The target is Immunity protein 50 from Streptomyces, possibly a single domain of it.

Target sequence: MDYVDLDARINGLTGVISPARYLEHLPQLVDDLPCGARAFATDPDHYSFSSKRCTKDLKLRQLSLPSAEEPDAEAHFRHYCWKHDEDLTIRYTDVTDFRIGIPHGPASEGPGTVILDEILPHEDGCSHEVAFRPGALYVVCRDLTATWMETDCPDAQRG

Starting minibinder sequence: MSSREFFEEFFEEFFERYYEEYGGDPRRFLRKLFEEFERRYGVLYAVRSSEEYYELYRRKSARRAAQ

Structure prediction before any mutation:
Amino acid sequence: MDYVDLDARINGLTGVISPARYLEHLPQLVDDLPCGARAFATDPDHYSFSSKRCTKDLKLRQLSLPSAEEPDAEAHFRHYCWKHDEDLTIRYTDVTDFRIGIPHGPASEGPGTVILDEILPHEDGCSHEVAFRPGALYVVCRDLTATWMETDCPDAQRG
Amino acid sequence: MSSREFFEEFFEEFFERYYEEYGGDPRRFLRKLFEEFERRYGVLYAVRSSEEYYELYRRKSARRAAQ
């Protein structure tokens, strides 16, 4: 990531993550972002840790890959019930680069938890880099559209 | 101070201050925790997932109930 800091050092603390440099630079990026990417990146809830629409702590649940016949990709993130009320679906249009890396782990039950993400202008449209615990997703596309959908909480069904 | 020690101190203070009002509902408790953290230290960083804070809440709640 160019601006999002996944290993920040703040007041002697280590192991912190910070979107601060990205948010400071974002006003200079806005005019170069495609419409959907711009809306998602500039959403005031996106990097607000207390917000129900913060991307941090979502869990990647499903990922459809692009192909020559279907150049779009789609990522579906399950929400974390103690924080969010909605799942997030991101559709990437006209994908030109797509990389996913999820390290093999003995107790890995699927998608890593989102740490932070970064959206940058790209000559093909925009890039979206998502860091997981563990793993990463990197997509270059013409544009992306983020849609929040209210869903039942699977973790709270023990009631 | 390590990040673990820092967040443990914040959690301890928060738990003592807000447990009586919010502690009966883990969801409300954790949302208030994240709100207070962001208000006090800004929206600029986070250290742990909500699941890790839920585990701390569970342990502290069980210990308090045993007293």

All structures and changes in binding described here were predicted by computation, and none was checked by measurement.

The first candidate changed E to M at position 38, in the binder's second helix, where glutamate had hydrogen-bonded to target S48 and S50 and to the backbone of F49 and S50. Engagement with the target was predicted to remain steady, so the starting design was kept. Methionine made no lasting contact and binder E52 lost its salt bridge to target R133, but binder S49 gained packing on target T113, which may have compensated.

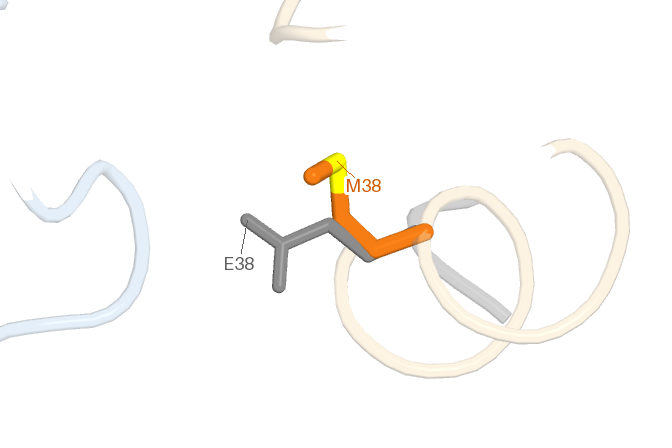
E to M at position 38, with the old side chain gray, the new one orange, and no target residue (blue in these close-ups) near enough to be drawn. These views use one predicted model apiece and draw its polar contacts as dashes; the text goes by what most predictions agree on, which may be fewer bonds.

Next came E to A at position 51, in the third helix, where glutamate had formed a salt bridge with target K59 and packed on Y80. The modelled interaction was essentially unaffected, and the mutation was not kept. Alanine still touched Y80, while binder S3 and Y45 gained contacts. The salt bridge appeared dispensable, as exposed ones often are.

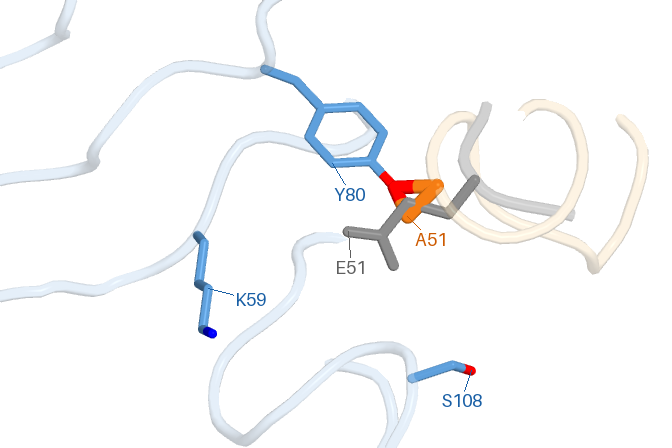
E to A at position 51, with target K59, Y80 and S108.

The neighboring mutation, S to A at position 50, replaced a serine that rested on target Y80. Set against the starting design, this candidate was a stronger predicted binder and became the best design so far. Alanine packed on target D57, Y80 and K83, its backbone hydrogen-bonded to D57, and binder F34 also reached K83. Removing a hydroxyl that is costly to bury probably let the helix sit closer.

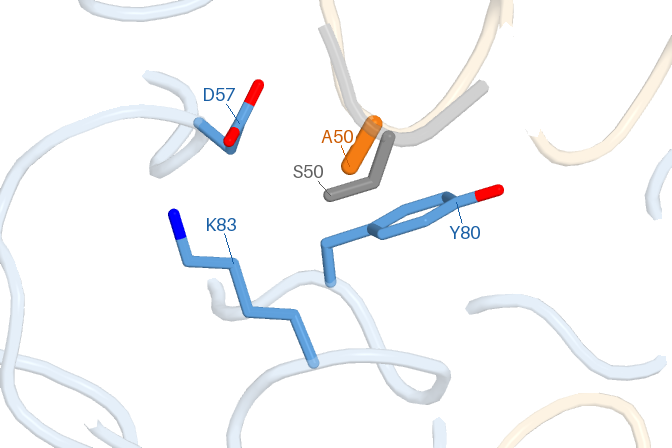
S to A at position 50, with target D57, Y80 and K83.

On that background came V to A at position 47, in the loop before the third helix, where valine had packed on target V16. The modelled interface was plausibly more stable, and the mutation was carried forward. The alanine backbone hydrogen-bonded to target R133, suggesting that a smaller side chain let the loop settle differently, although binder R27 now lay near the similarly charged target K52.

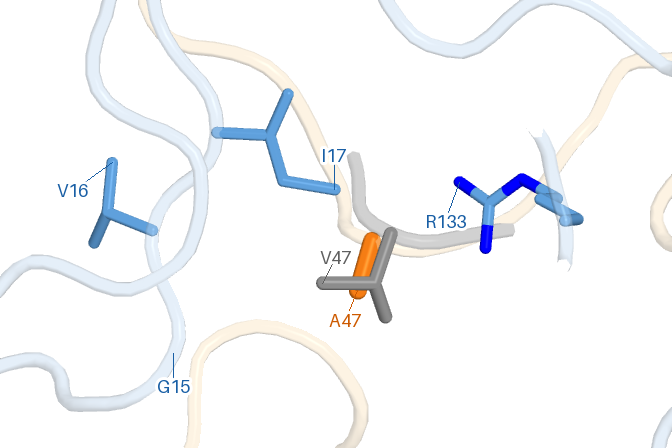
V to A at position 47, with target G15, V16, I17 and R133.

The binder was then modified by L to F at position 30, a second-helix site that packed on target W82. Its predicted affinity fell sharply. Phenylalanine still met W82, but binder R31, F37 and V43 lost their contacts with target K83, F49 and S18, respectively. The larger, stiffer ring may have pushed the helix out of place.

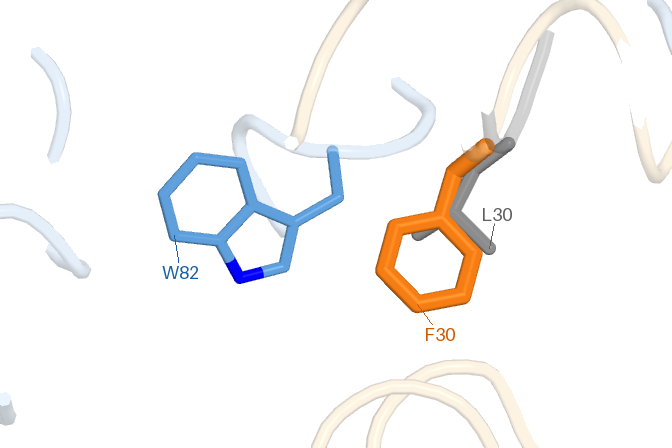
L to F at position 30, with target W82.

Another candidate combined S to A at position 3, L to F at position 30 and V to P at position 43. Serine, in the first helix, had hydrogen-bonded to the backbone of target T14 and G15, and leucine had touched W82. The loop valine had packed on target P19 and A20, with a backbone hydrogen bond to S18. Computed binding was much weaker. Alanine kept a backbone bond to T14, but phenylalanine only grazed W82 and proline lost the S18 bond. The position 30 mutation, already damaging alone, probably contributed.

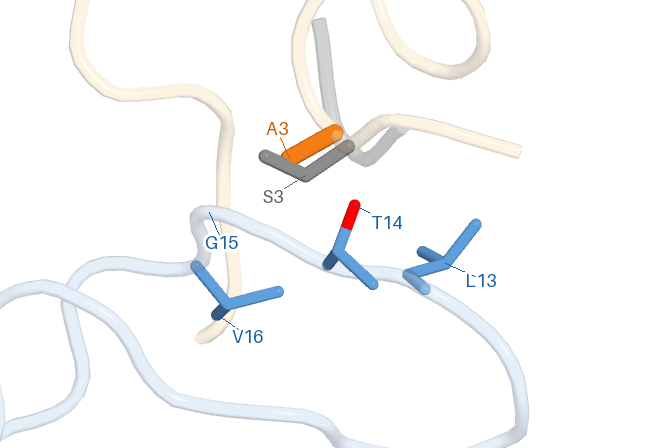
S to A at position 3, with target L13, T14, G15 and V16.

The next candidate carried P to I at position 26, G to L at position 42 and E to K at position 52. Proline had packed on target W82, the loop glycine had brushed F49, and glutamate had sat near the negative E109. Predicted engagement faded badly, and the binder could not be placed reliably on the target. Proline and glycine both shape backbone turns, so replacing them may have disturbed the fold, but no single cause could be identified.

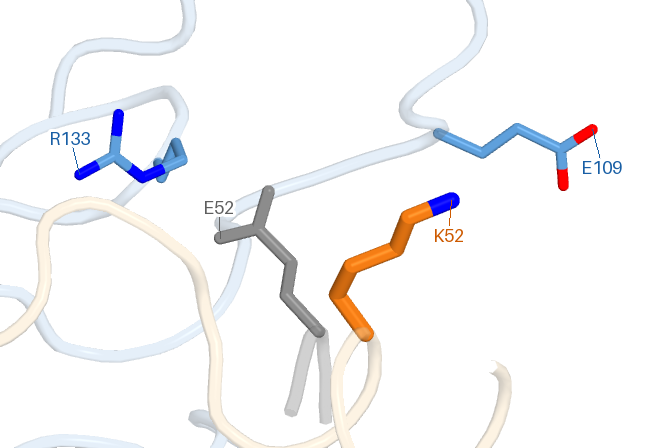
E to K at position 52, with target E109 and R133.

V to P at position 43 was also tried alone, replacing the residue that met target S18, P19 and A20. The modelled interaction suffered. Proline merely skimmed target F49, and binder M1 and S3 lost their backbone bonds to target T14. Proline restricts the backbone and has no amide hydrogen to donate, either of which could explain the missing S18 bond.

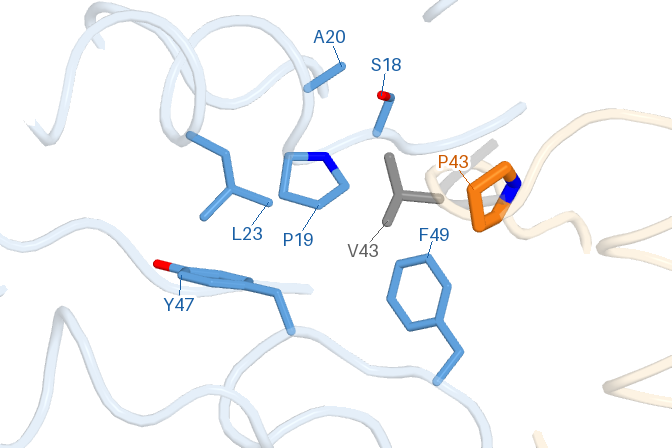
V to P at position 43, with target S18, P19, A20, L23, Y47 and F49.

The following candidate changed R to E at position 27, L to V at position 44 and A to K at position 46. Arginine, in the second helix, had packed on target W82, formed a salt bridge with D85 and bonded to the backbone of C81 and H84. In the loop, leucine had touched target I10, and alanine had lightly met I17 and K56. Against the best design so far, this was a far weaker predicted binder, with no dependable bound structure. Glutamate near D85 and lysine near K56 could each have introduced repulsion.

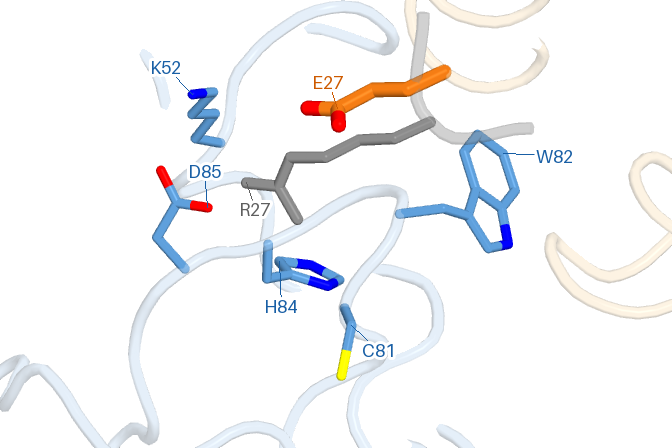
R to E at position 27, with target K52, C81, W82, H84 and D85.

E to P at position 51 revisited the glutamate that met target K59 and Y80. The modelled interface was plausibly much less stable. Proline still packed on Y80, but binder R27, R31 and V43 lost hydrogen bonds to the target. Since alanine had been tolerated here earlier, the likely cause was proline's constraint on the backbone rather than the missing charge.

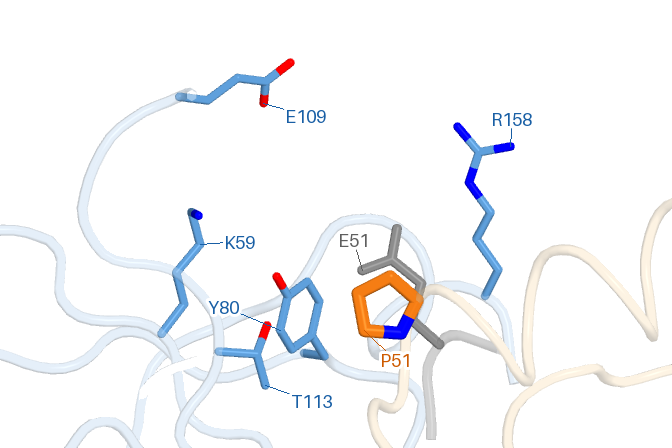
E to P at position 51, with target K59, Y80, E109, T113 and R158.

The binder next received R to E at position 27, R to N at position 31 and L to N at position 44. R27 had engaged target W82 and D85, R31 had packed on K52 and bonded to the K83 backbone, and L44 had touched I10. Predicted affinity dropped steeply, and no reliable complex emerged. Losing both arginines and making a hydrophobic contact polar were all plausible causes, which this candidate could not separate.

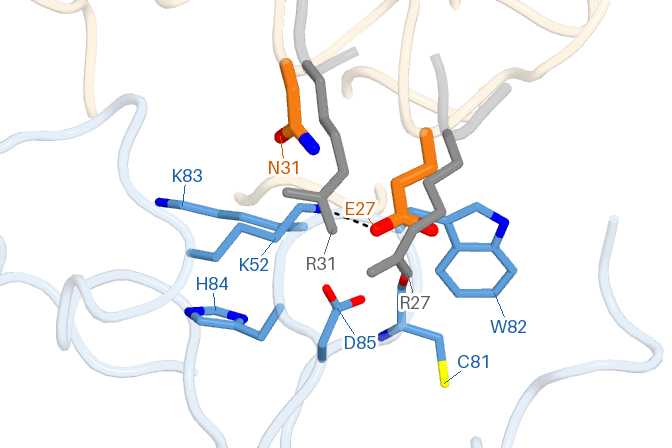
R to E at position 27 and R to N at position 31, with target K52, C81, W82, K83, H84 and D85.

Another combination joined S to A at position 3, D to S at position 25 and F to Q at position 37. Serine had met target T14, G15 and V16, the loop aspartate had made no steady contact, and phenylalanine, in the second helix, had packed on F49. Computed binding was stronger, making this the best design so far. Alanine retained its backbone bond to T14 and packing on V16, S25 stayed clear of the target, and glutamine still lay against F49. Binder E35, E51 and E52 gained contacts with target S50, Y80 and R133, respectively, although E51 lost K59. The binder may have reseated slightly, but no one mutation could be credited.

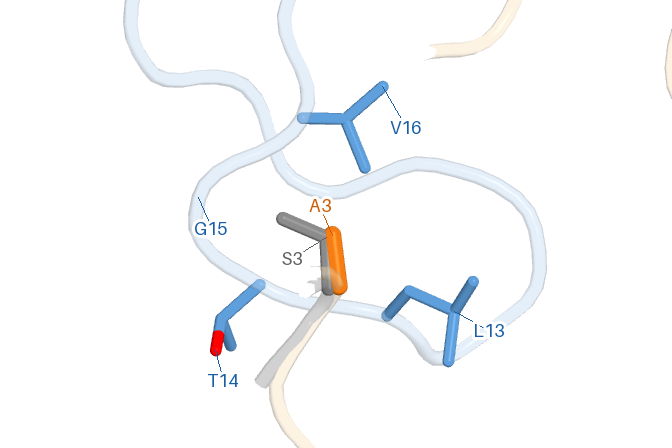
S to A at position 3, with target L13, T14, G15 and V16.

To that design were added A to T at position 3, V to W at position 43 and E to D at position 52. These sites had met target T14 and V16, S18 through A20, and R133, respectively. Engagement was predicted to fade markedly. Threonine lost V16, while aspartate kept the R133 salt bridge. Tryptophan spread over target P19, L23, Y47 and S48, but the backbone bonds from position 43 to S18 and from binder A47 to R133 disappeared. Its bulk may have displaced the loop, though the other mutations could share the blame.

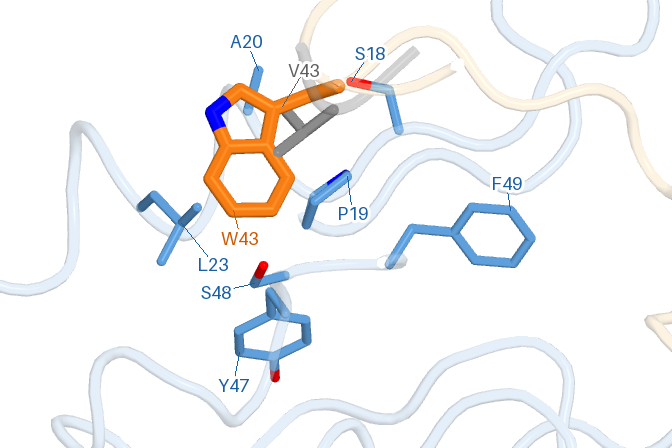
V to W at position 43, with target S18, P19, A20, L23, Y47, S48 and F49.

The next candidate changed R to L at position 27, E to W at position 52 and Y to E at position 54. Arginine had engaged target C81, W82 and D85, glutamate had paired with R133, and tyrosine, in the third helix, had packed on W82. The modelled interaction suffered greatly. Leucine kept only the W82 contact, tryptophan found no steady partner, and E54 hydrogen-bonded to target Y80 instead of covering W82. The lost salt bridges and aromatic packing probably outweighed that new bond.

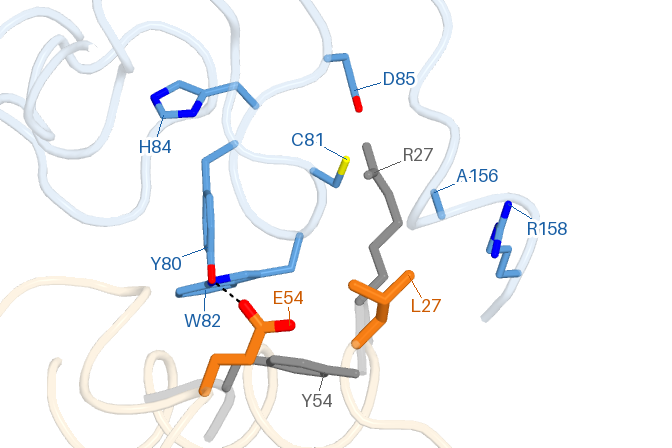
R to L at position 27 and Y to E at position 54, with target Y80, C81, W82, H84, D85, A156 and R158.

Q to Y at position 37 replaced the glutamine lying on target F49. Compared with the best design so far, this was a weaker predicted binder. Tyrosine also packed on F49, but binder E35 lost touch with target S50. A ring may have fitted less comfortably here than flexible glutamine, consistent with the earlier gain when phenylalanine was among the residues replaced.

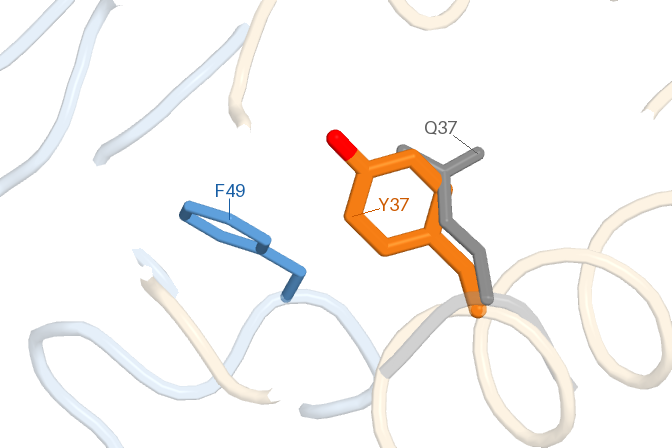
Q to Y at position 37, with target F49.

R to Q at position 4 replaced a first-helix arginine close to the positive target R133. The modelled interface was plausibly as stable as before, and the mutation was not kept. Glutamine made no lasting contact, suggesting that the repulsion had been mild.

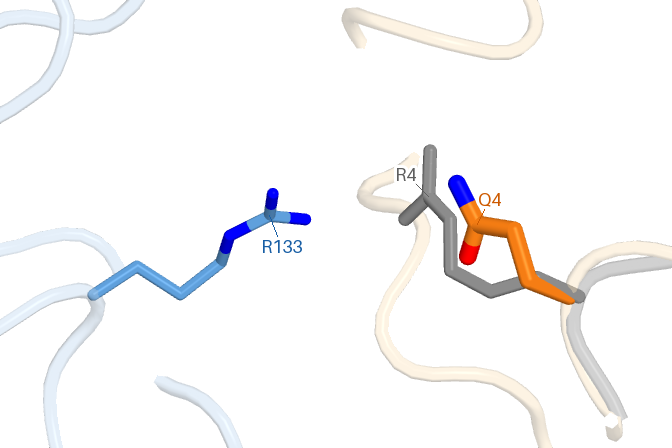
R to Q at position 4, with target R133.

The best design overall carried S to A at position 3, D to S at position 25, F to Q at position 37, V to A at position 47 and S to A at position 50. It was predicted to bind far better than the starting design, with a confidently modelled interface.

Final sequence: MSAREFFEEFFEEFFERYYEEYGGSPRRFLRKLFEEQERRYGVLYAARSAEEYYELYRRKSARRAAQ

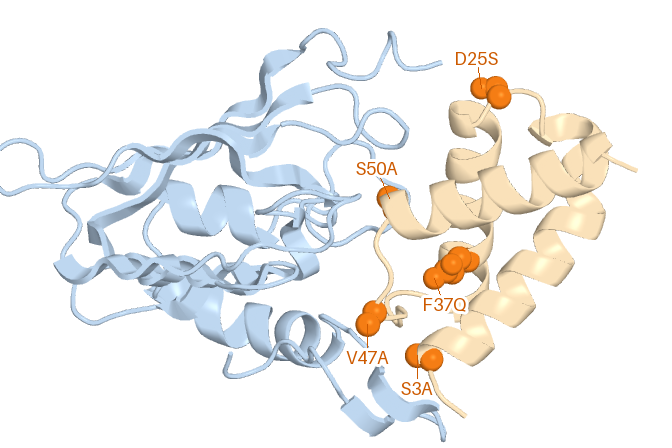
The final complex, with the target pale blue, the binder pale orange, and side chains that differ from the start as orange spheres.

The predictions favored a close fit that left room for backbone hydrogen bonds. The clearest gains came from alanine at binder position 47, near target R133, and at position 50, against target D57 and Y80. Binder M1 and A3 paired with the backbone of target T14, while V43, L44 and Y45 supplied hydrophobic packing along target I10 and V16 through A20. Around target W82, the models favored leucine at binder position 30, amid P26, R27 and Y54, with R27 and R31 offering positive charge to target D85. Glutamine was preferred to tyrosine at position 37, beside target F49, and an acidic residue at position 52 paired with target R133. The support for positions 26, 27, 31, 44, 52 and 54 came only from combined mutations.

Binder positions 4, 38 and 51 each gave up a charge at no clear predicted cost. The models disfavored larger rings at positions 30 and 37 and proline at positions 43 and 51, and, less certainly, tryptophan at position 43 and negative charge at position 27.